The binder covers a mostly helical face of the double-stranded RNA-binding (DRBM) domain of Ribonuclease 3 from Ehrlichia chaffeensis. Exposed leucines and an isoleucine give this surface a hydrophobic middle, with lysines, histidines and other polar residues around it.

Target sequence: DAKTILQELVQGKRLPAPAYHTIDKSGPDHNPTFTVEVRIPSYQAIQATGHNKKLAEQKAASLMLNQIHN

Starting design, an 88-residue minibinder: QEKYSKEEITEIIAARLVEDLAKDVDDPDWSEEDIIELIAFSASVLPKEVKEKVLEKLEEAIESGKYSDKINEVFKSARDIFKKEINQ

A model of the two together, with the target as the first chain:
């Protein structure tokens, strides 16, 4: 998954492990939207949303992979 | 100093994405709906060369005969999603 890939790439660059934070939970109780932020030193912080934390984290990691690739 | 070239990063992302997708299909913490949503999101946001490599590896995995029917169905859905994103 993207979080695992991100962890490996960050370790190869000798950076600290990515830090994930849930920064918001909104929407109706039966269909919530979680917003998660991923931070890695030297990279722009990235936010993503999903209907559960796991999905939001994976989306955030995917966006960060795009940033690291570039 | 840069440990990985851009080509190496492309390969790492694509190979692990496909390998981990097989694991996610069998993971009871993942619903198929969430797996497909993540696949679609990844296809929409990953760089073009990464998407192309993912597509190549998905086709190889499907043809390999190594995976269950359940996993291959997800691989085929992912293949179709990535093809659509590449061709747009």
């Amino acid at each position: 998954d993207a979080k695992t890939i991100l962890q490996e790439l960050v370790q190869g660059k000798r950076l600290p492990a990515p830090a994930y934070h849930t920064i918001d939970k909104s929407g109706p109780d039966h269909n919530p939207t979680f917003t998660v932020e991923v931070r890695i030193p030297s990279y722009q912080a990235i936010q993503a949303t999903g209907h559960n934390k796991k999905l939001a984290e994976q989306k955030a990691a995917s966006l960060m992979l795009n940033q690291i690739h570039n | 100093q840069e440990k990985y070239s851009k080509e190496e990063i492309t390969e790492i992302i694509a190979a692990r994405l496909v390998e981990d997708l097989a694991k996610d299909v069998d993971d009871p913490d993942w619903s198929e709906e969430d797996i497909i949503e993540l696949i679609a999101f990844s296809a929409s946001v990953l760089p073009k060369e990464v998407k192309e490599k993912v597509l190549e590896k998905l086709e190889e995995a499907i043809e390999s005969g190594k995976y269950s029917d359940k996993i291959n169905e997800v691989f085929k859905s992912a293949r179709d999603i990535f093809k659509k994103e590449i061709n747009q």

Nothing here is measured in an experiment: the structures and the effects on binding are all computational predictions. Each candidate is made from, and compared with, the parent sequence, meaning the best design up to that point. Residues belong to the binder unless marked as the target's.

Q: Asp24, in the first helix, lies near the like-charged target Asp1, and Val45, in the second, rests on target Ser62 and Leu63. What is the expected effect of Asp24→Pro with Val45→Leu?

A: The pair is expected to diminish binding and is dropped. No reliable bound arrangement emerges. Proline may disrupt the helix, or leucine may crowd the space that valine fills.

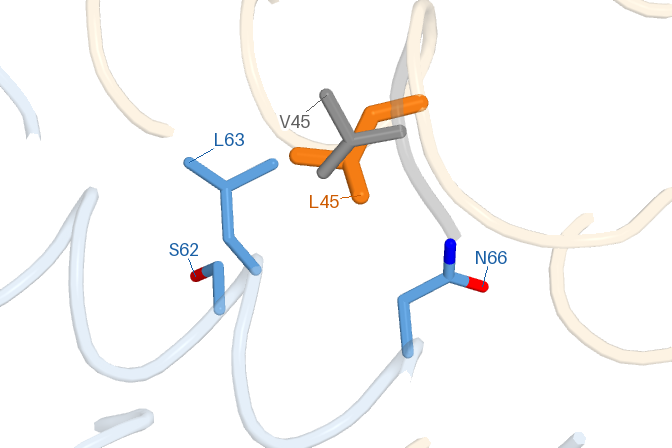
Val45→Leu beside target Ser62, Leu63 and Asn66, with the old side chain gray, the new one orange and target residues blue. In every panel, a dashed line is a polar contact in that particular model; the text follows the consensus of the predictions, so the two can differ.

Q: Glu37 touches target Leu55 and forms a salt bridge with target Lys59, Ser42 hydrogen-bonds to target Ser62, and Glu49 and Val50 lean on target His69. Does a candidate with Glu37→Met, Ser42→Glu, Glu49→Pro and Val50→Asp keep, gain or lose binding?

A: It is likely to lose binding, so the parent sequence stays. Its placement on the target is uncertain. Removing a charge pair and putting acids in close-fitting spots could both contribute.

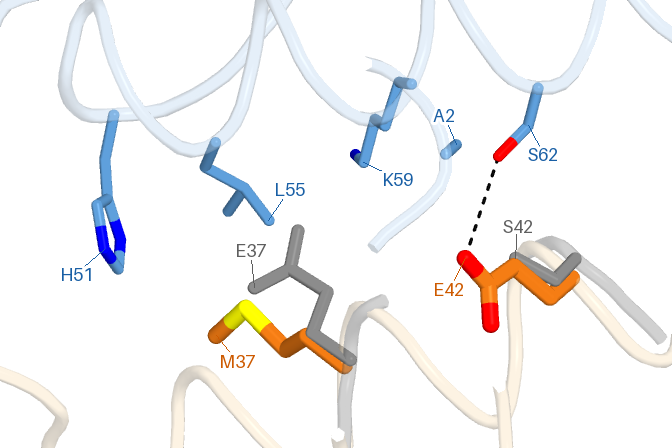
Glu37→Met and Ser42→Glu near target Leu55, Lys59 and Ser62.

Q: Glu2, in the opening loop, makes a salt bridge with target Lys13, while Val45 meets target Ser62 and Leu63. How would you characterise Glu2→Trp with Val45→Leu?

A: Predicted binding is greatly impaired, and neither swap is kept. There is no dependable model of the complex. Tryptophan cannot replace the salt bridge, though Val45→Leu, shared with the first candidate, is also a suspect.

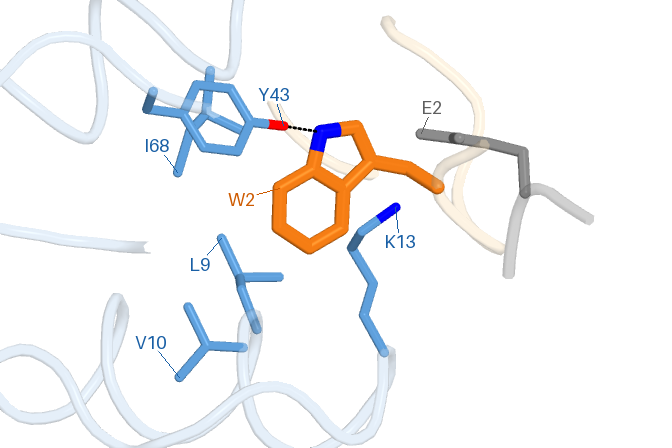
Glu2→Trp with target Leu9, Lys13 and Tyr43.

Q: Thr10, in the first helix, hydrogen-bonds to target His69. What should Thr10→Val do to binding?

A: It is expected to diminish binding, and threonine stays. Valine only grazes target His69, Lys6 and Ile9 lose contact with that histidine, and Tyr4 leaves target Leu9. Valine is about threonine's size but lacks its hydroxyl, which suggests that the hydrogen bond helps seat this end of the helix.

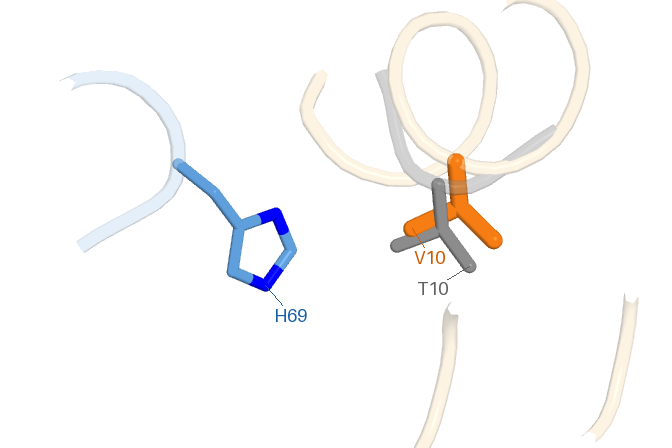
Thr10→Val next to target His69.

Q: Leu17 brushes target Ile5, and Asp34, in the second helix, hydrogen-bonds to target His51 and Asn52. Is binding kept, gained or lost with Leu17→Met and Asp34→Glu?

A: A gain is predicted, and both swaps enter the parent sequence. Met17 still only brushes target Ile5. Glu34 keeps the bond to target Asn52, forms a salt bridge with target Lys54 and lies against target Leu55. Glutamate's longer reach is a plausible reason, although the two swaps are not tested apart.

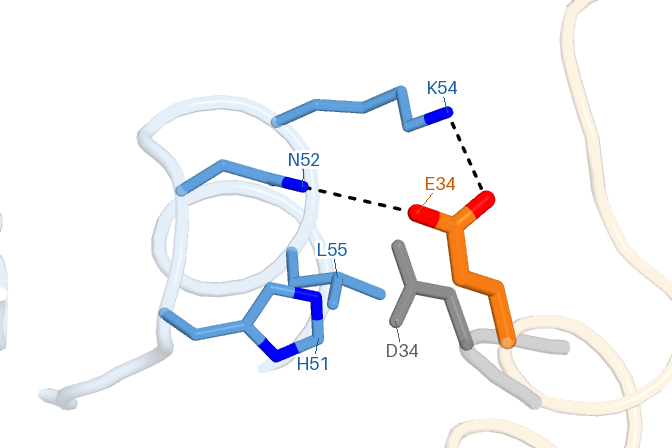
Asp34→Glu among target His51, Asn52, Lys54 and Leu55.

Q: Thr10 bonds to target His69, and Ile13, a helical turn away, sits against target Leu9 and Leu65. What is the outcome of Thr10→Val with Ile13→Phe?

A: Modelled binding is severely impaired, and the candidate is discarded. It finds no convincing position on the target. Thr10→Val is already unfavorable alone, and phenylalanine may add to the harm by overfilling the space between the target's leucines.

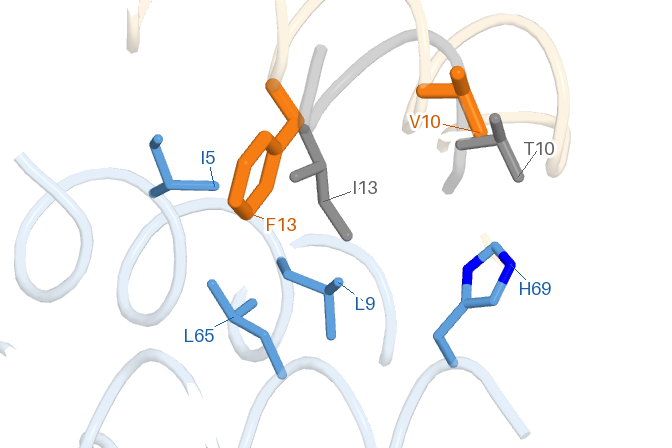
Ile13→Phe and Thr10→Val facing target Ile5, Leu9, Leu65 and His69.

Q: Arg16 contacts target Ile5 and pairs with target Glu8, while the backbone of loop residue Asp29 hydrogen-bonds to target Lys54. What effect is expected from Arg16→Lys with Asp29→Glu?

A: Essentially none is expected, and the parent sequence stands. Lys16 retains the salt bridge and lies along target Ile5 and Glu8, and Glu29 keeps the backbone bond, though Tyr4 slips off target Leu9. Both swaps conserve charge, which probably explains the similar result.

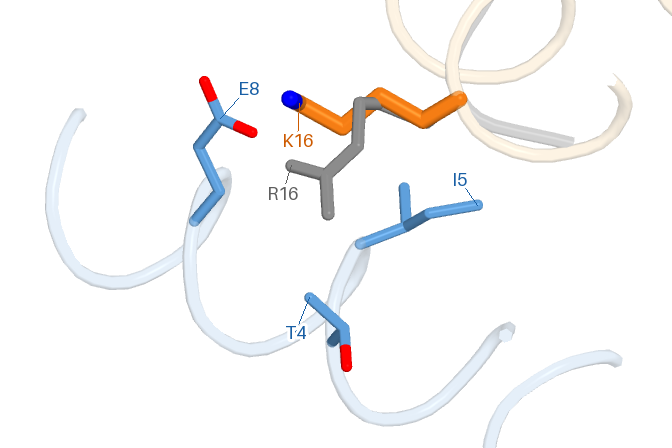
Arg16→Lys alongside target Thr4, Ile5 and Glu8.

Q: Glu34 bonds to target Asn52, pairs with target Lys54 and touches target Leu55. Would Glu34→Lys keep, gain or lose binding?

A: It is predicted to lose a great deal, so glutamate remains. The binder can no longer be placed with confidence. Reversing the charge presumably turns attraction to target Lys54 into repulsion.

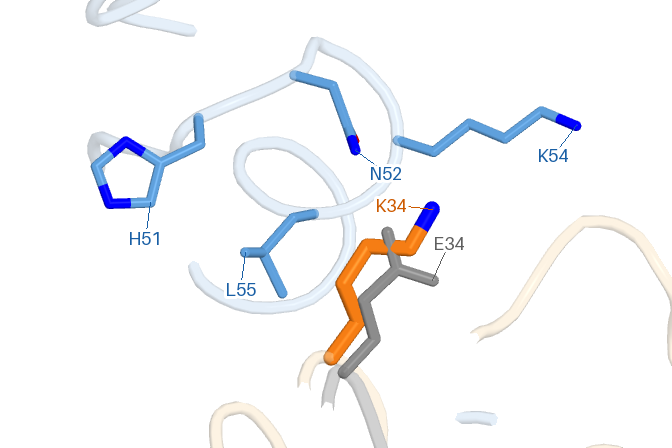
Glu34→Lys with target His51, Asn52, Lys54 and Leu55.

Q: Glu2 now only skims target Gly12, and Asp24 has no consistent partner. How does a candidate with Glu2→Asn and Asp24→Phe fare?

A: Its computed binding is greatly impaired, and it is set aside. Asn2 makes no lasting contact, Phe24 rests on target Asp1, and Glu37 replaces Glu34 against target Leu55. An aromatic ring may suit this charged edge poorly, but the contacts do not explain so large a loss.

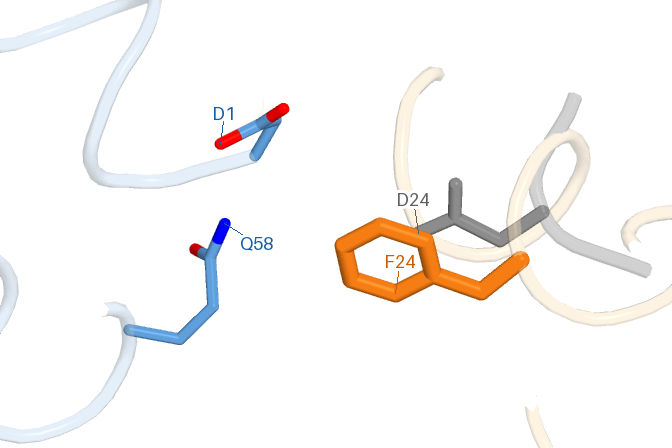
Asp24→Phe near target Asp1 and Gln58.

Q: Met17, in the first helix, makes glancing contact with target Ile5. What is the expected effect of Met17→Val?

A: It is expected to weaken binding, and methionine is retained. Valine touches target Ile5 just as lightly, but Asp20 comes near the like-charged target Asp1, and Ser42 loses its bond to target Ser62. A short, branched side chain here may shift how the helices sit.

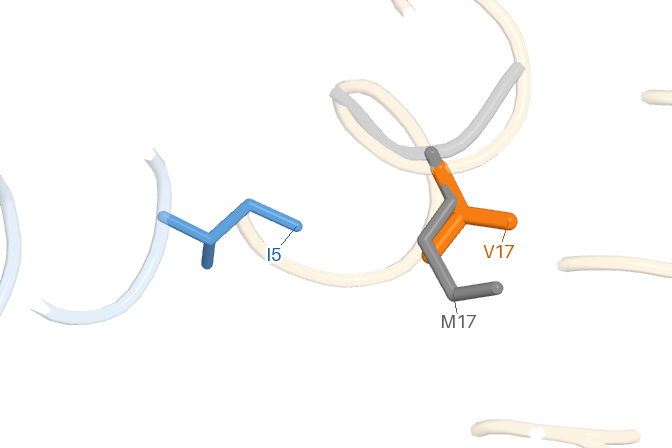
Met17→Val opposite target Ile5.

Q: Glu2 skims target Gly12, and Asp20 rests against target Asp1, hydrogen-bonding to its backbone. Do Glu2→Asn and Asp20→Gly together keep, gain or lose binding?

A: They are predicted to gain binding, and both are carried forward. Asn2 lightly touches target Lys13, and Gly20 hardly meets target Asp1. These sparse contacts offer no clear explanation, though removing an acid from beside the target's aspartate may outweigh the lost bond.

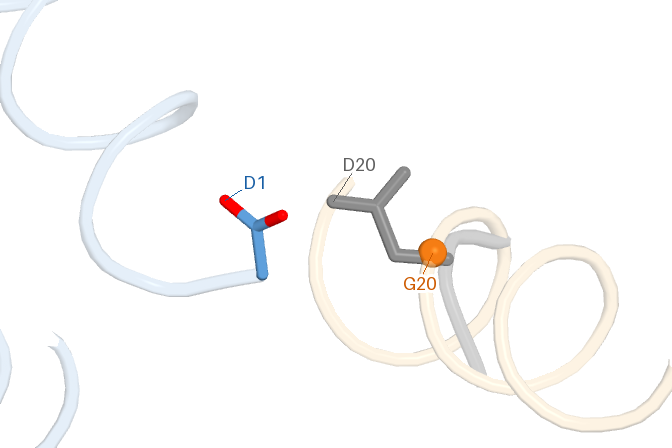
Asp20→Gly beside target Asp1.

Q: Lys3 has no regular partner, Tyr4 covers target Leu9 and Gly12, Lys6 meets target His69, and Ile13 sits on target Leu9 and Leu65. How would you characterise Lys3→Arg, Tyr4→Trp, Lys6→Arg and Ile13→Asn together?

A: Predicted binding is severely impaired, and none is adopted. The modelled complex is too uncertain to read contacts from. A polar asparagine facing the target's leucines is a plausible cause, but the other, bulkier replacements may share the blame.

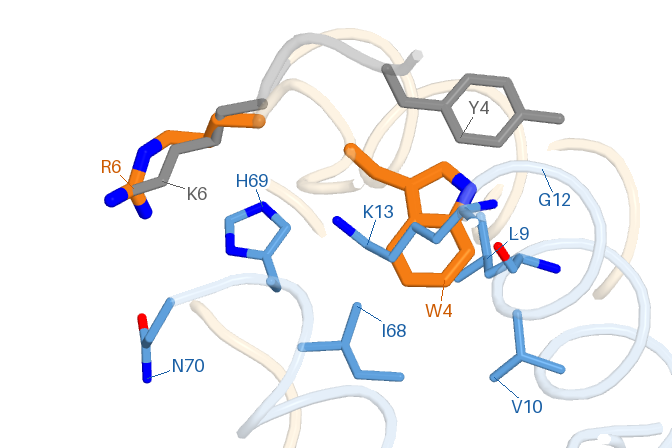
Tyr4→Trp and Lys6→Arg, overlaid on the parent sequence's pose, near target Leu9, Gly12, Lys13 and His69.

Q: Ile9 touches target His69, Arg16 engages target Ile5 and Glu8, Asp24 lies near target Asp1, and Asp29 bonds through its backbone to target Lys54. What is expected of Ile9→Leu, Arg16→Gly, Asp24→Lys and Asp29→Glu?

A: They are expected to enhance binding, and all four join the parent sequence. The binder's Leu9 reaches target Leu9 and His69. Gly16 gives up arginine's salt bridge but makes a backbone-to-backbone hydrogen bond with target Asp1, which also forms a salt bridge with Lys24. Glu29 keeps the backbone bond. Elsewhere, Ile13 gains target His69, while Tyr4 leaves target Gly12 and Ser42 loses its bond to target Ser62. Turning repulsion into attraction at position 24 may help, but no swap can be credited alone.

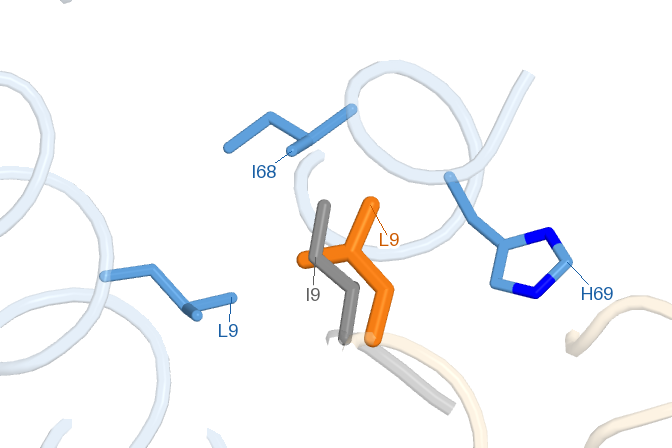
Ile9→Leu with target Leu9, Ile68 and His69.

Q: The binder's Leu9 lies against target Leu9 and His69, and Lys24 pairs with target Asp1. Is binding kept, gained or lost with Leu9→Lys and Lys24→Leu?

A: A loss is predicted, leaving the parent sequence as it is. Lys9 hydrogen-bonds to the backbone of target Ile68 and His69 but approaches the positive target Lys13, and Leu24 has no stable contact. Repulsion and the missing salt bridge probably outweigh the gains, which include Ser42's restored bond.

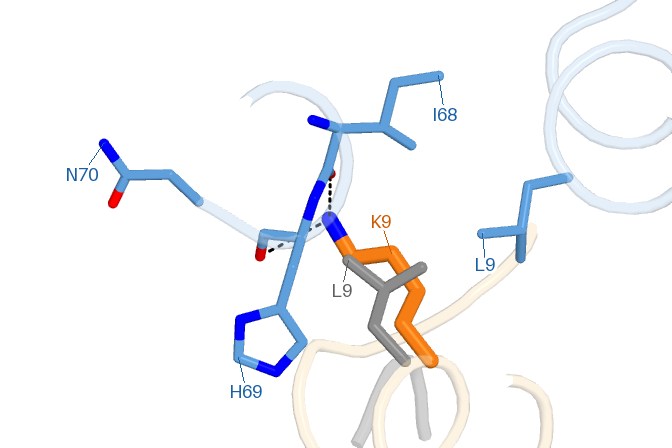
Leu9→Lys near target Leu9, Ile68, His69 and Asn70.

Q: Glu59, in the third helix, has no persistent contact with the target. What is the outcome of Glu59→Lys?

A: Computed binding is about unchanged, and the swap is not taken up. Lysine finds no partner either, so the position seems too remote for its charge to matter.

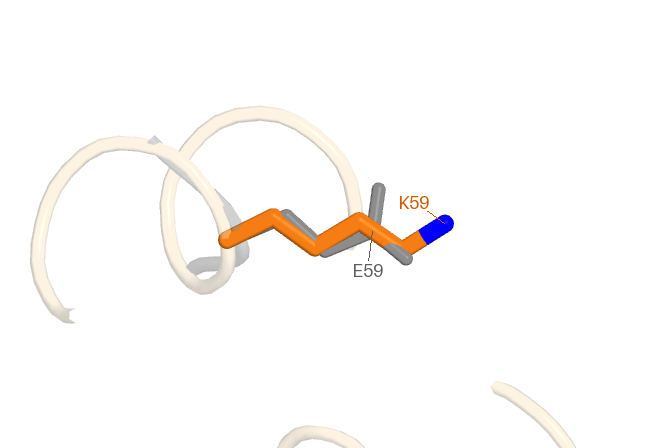
Glu59→Lys, with no target residue near enough to be drawn.

Q: Lys3 touches target Gly12, Ile13 meets target Leu65 and His69, Gly20 grazes target Asp1, and Glu34 engages target Asn52 and Lys54. What should Lys3→Gln, Ile13→Val, Gly20→Asn and Glu34→Leu do?

A: They are expected to diminish binding sharply and are dropped. No trustworthy placement results. Leucine cannot make glutamate's hydrogen bond or salt bridge, which fits the earlier sensitivity of position 34, though the other swaps may contribute.

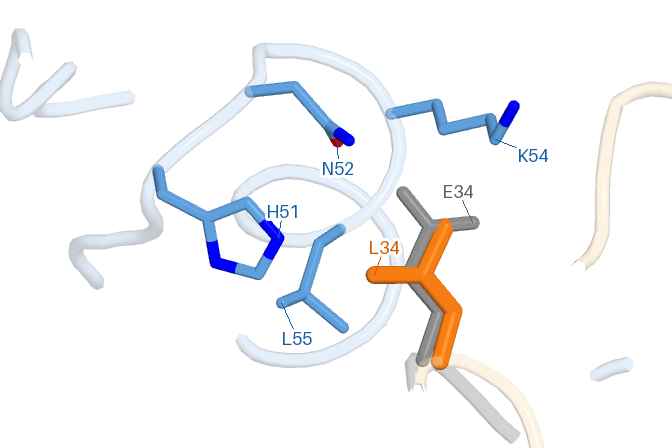
Glu34→Leu facing target His51, Asn52, Lys54 and Leu55.

Q: The binder's Leu9 contacts target Leu9 and His69, and Phe41, in the second helix, spreads over target Lys59, Ser62 and Leu63. Does Leu9→Ile with Phe41→Gln keep, gain or lose binding?

A: The candidate is predicted to lose binding and is not kept. Ile9 has the same partners, and Tyr4 and Ile13 gain contacts. Gln41 touches target Lys59 and bonds to its backbone but leaves target Ser62 and Leu63. Losing the ring's broad hydrophobic cover is the likelier cause.

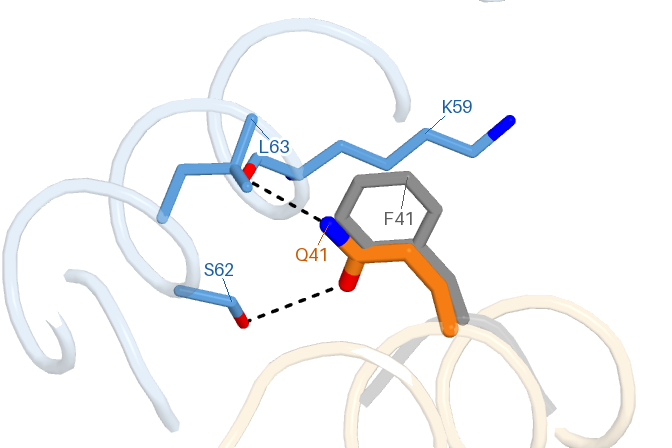
Phe41→Gln over target Lys59, Ser62 and Leu63.

Q: Ile13 meets target Leu65 and His69, loop residue Trp30 lies across target Lys54, Leu55 and Gln58, Phe41 covers target Lys59, Ser62 and Leu63, and Val50 touches target His69. How would you characterise Ile13→Phe, Trp30→His, Phe41→Gln and Val50→Ile?

A: Modelled binding is greatly impaired, so the parent sequence stays. How this candidate would sit is unresolved. Replacing two large hydrophobic rings with more polar groups while enlarging positions 13 and 50 probably spoils the fit in several places.

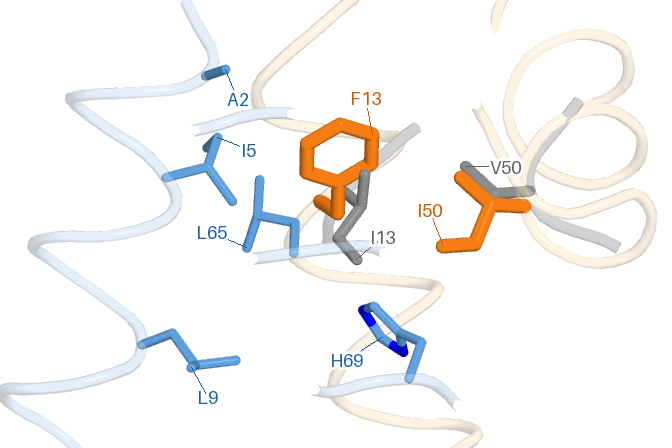
Ile13→Phe and Val50→Ile around target Ile5, Leu9, Leu65 and His69.

Q: Ser42, in the second helix, now scarcely reaches target Ser62. What is the expected effect of Ser42→Asn?

A: It is expected to enhance binding and is kept. Asn42 hydrogen-bonds to target Ser62, while Val45 trades its contact with that serine for a backbone hydrogen bond to target Asn66. The longer amide probably spans a gap that serine bridges only unreliably.

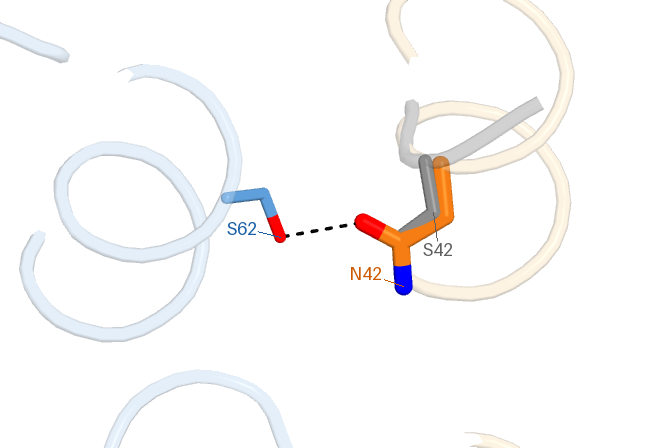
Ser42→Asn next to target Ser62.

Q: Which design is best overall?

A: It is the candidate that adds Ser42→Asn, which also carries Glu2→Asn, Ile9→Leu, Arg16→Gly, Leu17→Met, Asp20→Gly, Asp24→Lys, Asp29→Glu and Asp34→Glu. It is predicted to bind far better than the starting design, and its interface is modelled with confidence.

Final sequence: QNKYSKEELTEIIAAGMVEGLAKKVDDPEWSEEEIIELIAFNASVLPKEVKEKVLEKLEEAIESGKYSDKINEVFKSARDIFKKEINQ

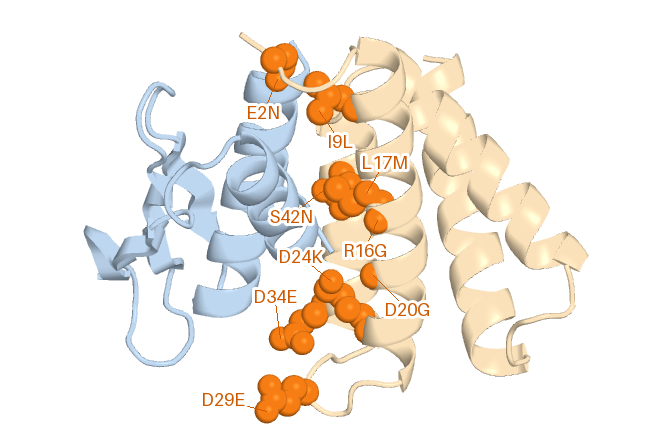
The whole final complex, with the target pale blue, the binder pale orange and side chains that differ from the start as orange spheres.

Q: What does this target want from a binder?

A: The predictions favor a closely fitted hydrophobic middle. Aliphatic side chains at binder positions 9 and 13 cover target Leu9, Leu65 and His69, and methionine does better than valine at 17. The rings of Trp30 and Phe41, with Leu38 and Val45, cover the target helix from Lys54 to Leu63.

Around that middle, they favor polar groups of suitable reach and charge. Single swaps support a hydroxyl at position 10 for target His69, glutamate at 34 for target Asn52 and Lys54, and asparagine at 42 for target Ser62. Near target Asp1, lysine at 24 and glycines at 16 and 20 are favored, though only on the evidence of combined swaps.

The clearest things to avoid are a positive charge at 34 and loss of the hydroxyl at 10. Less directly, the predictions also argue against replacing Ile13, making position 41 polar, enlarging Val45, or putting lysine at 9.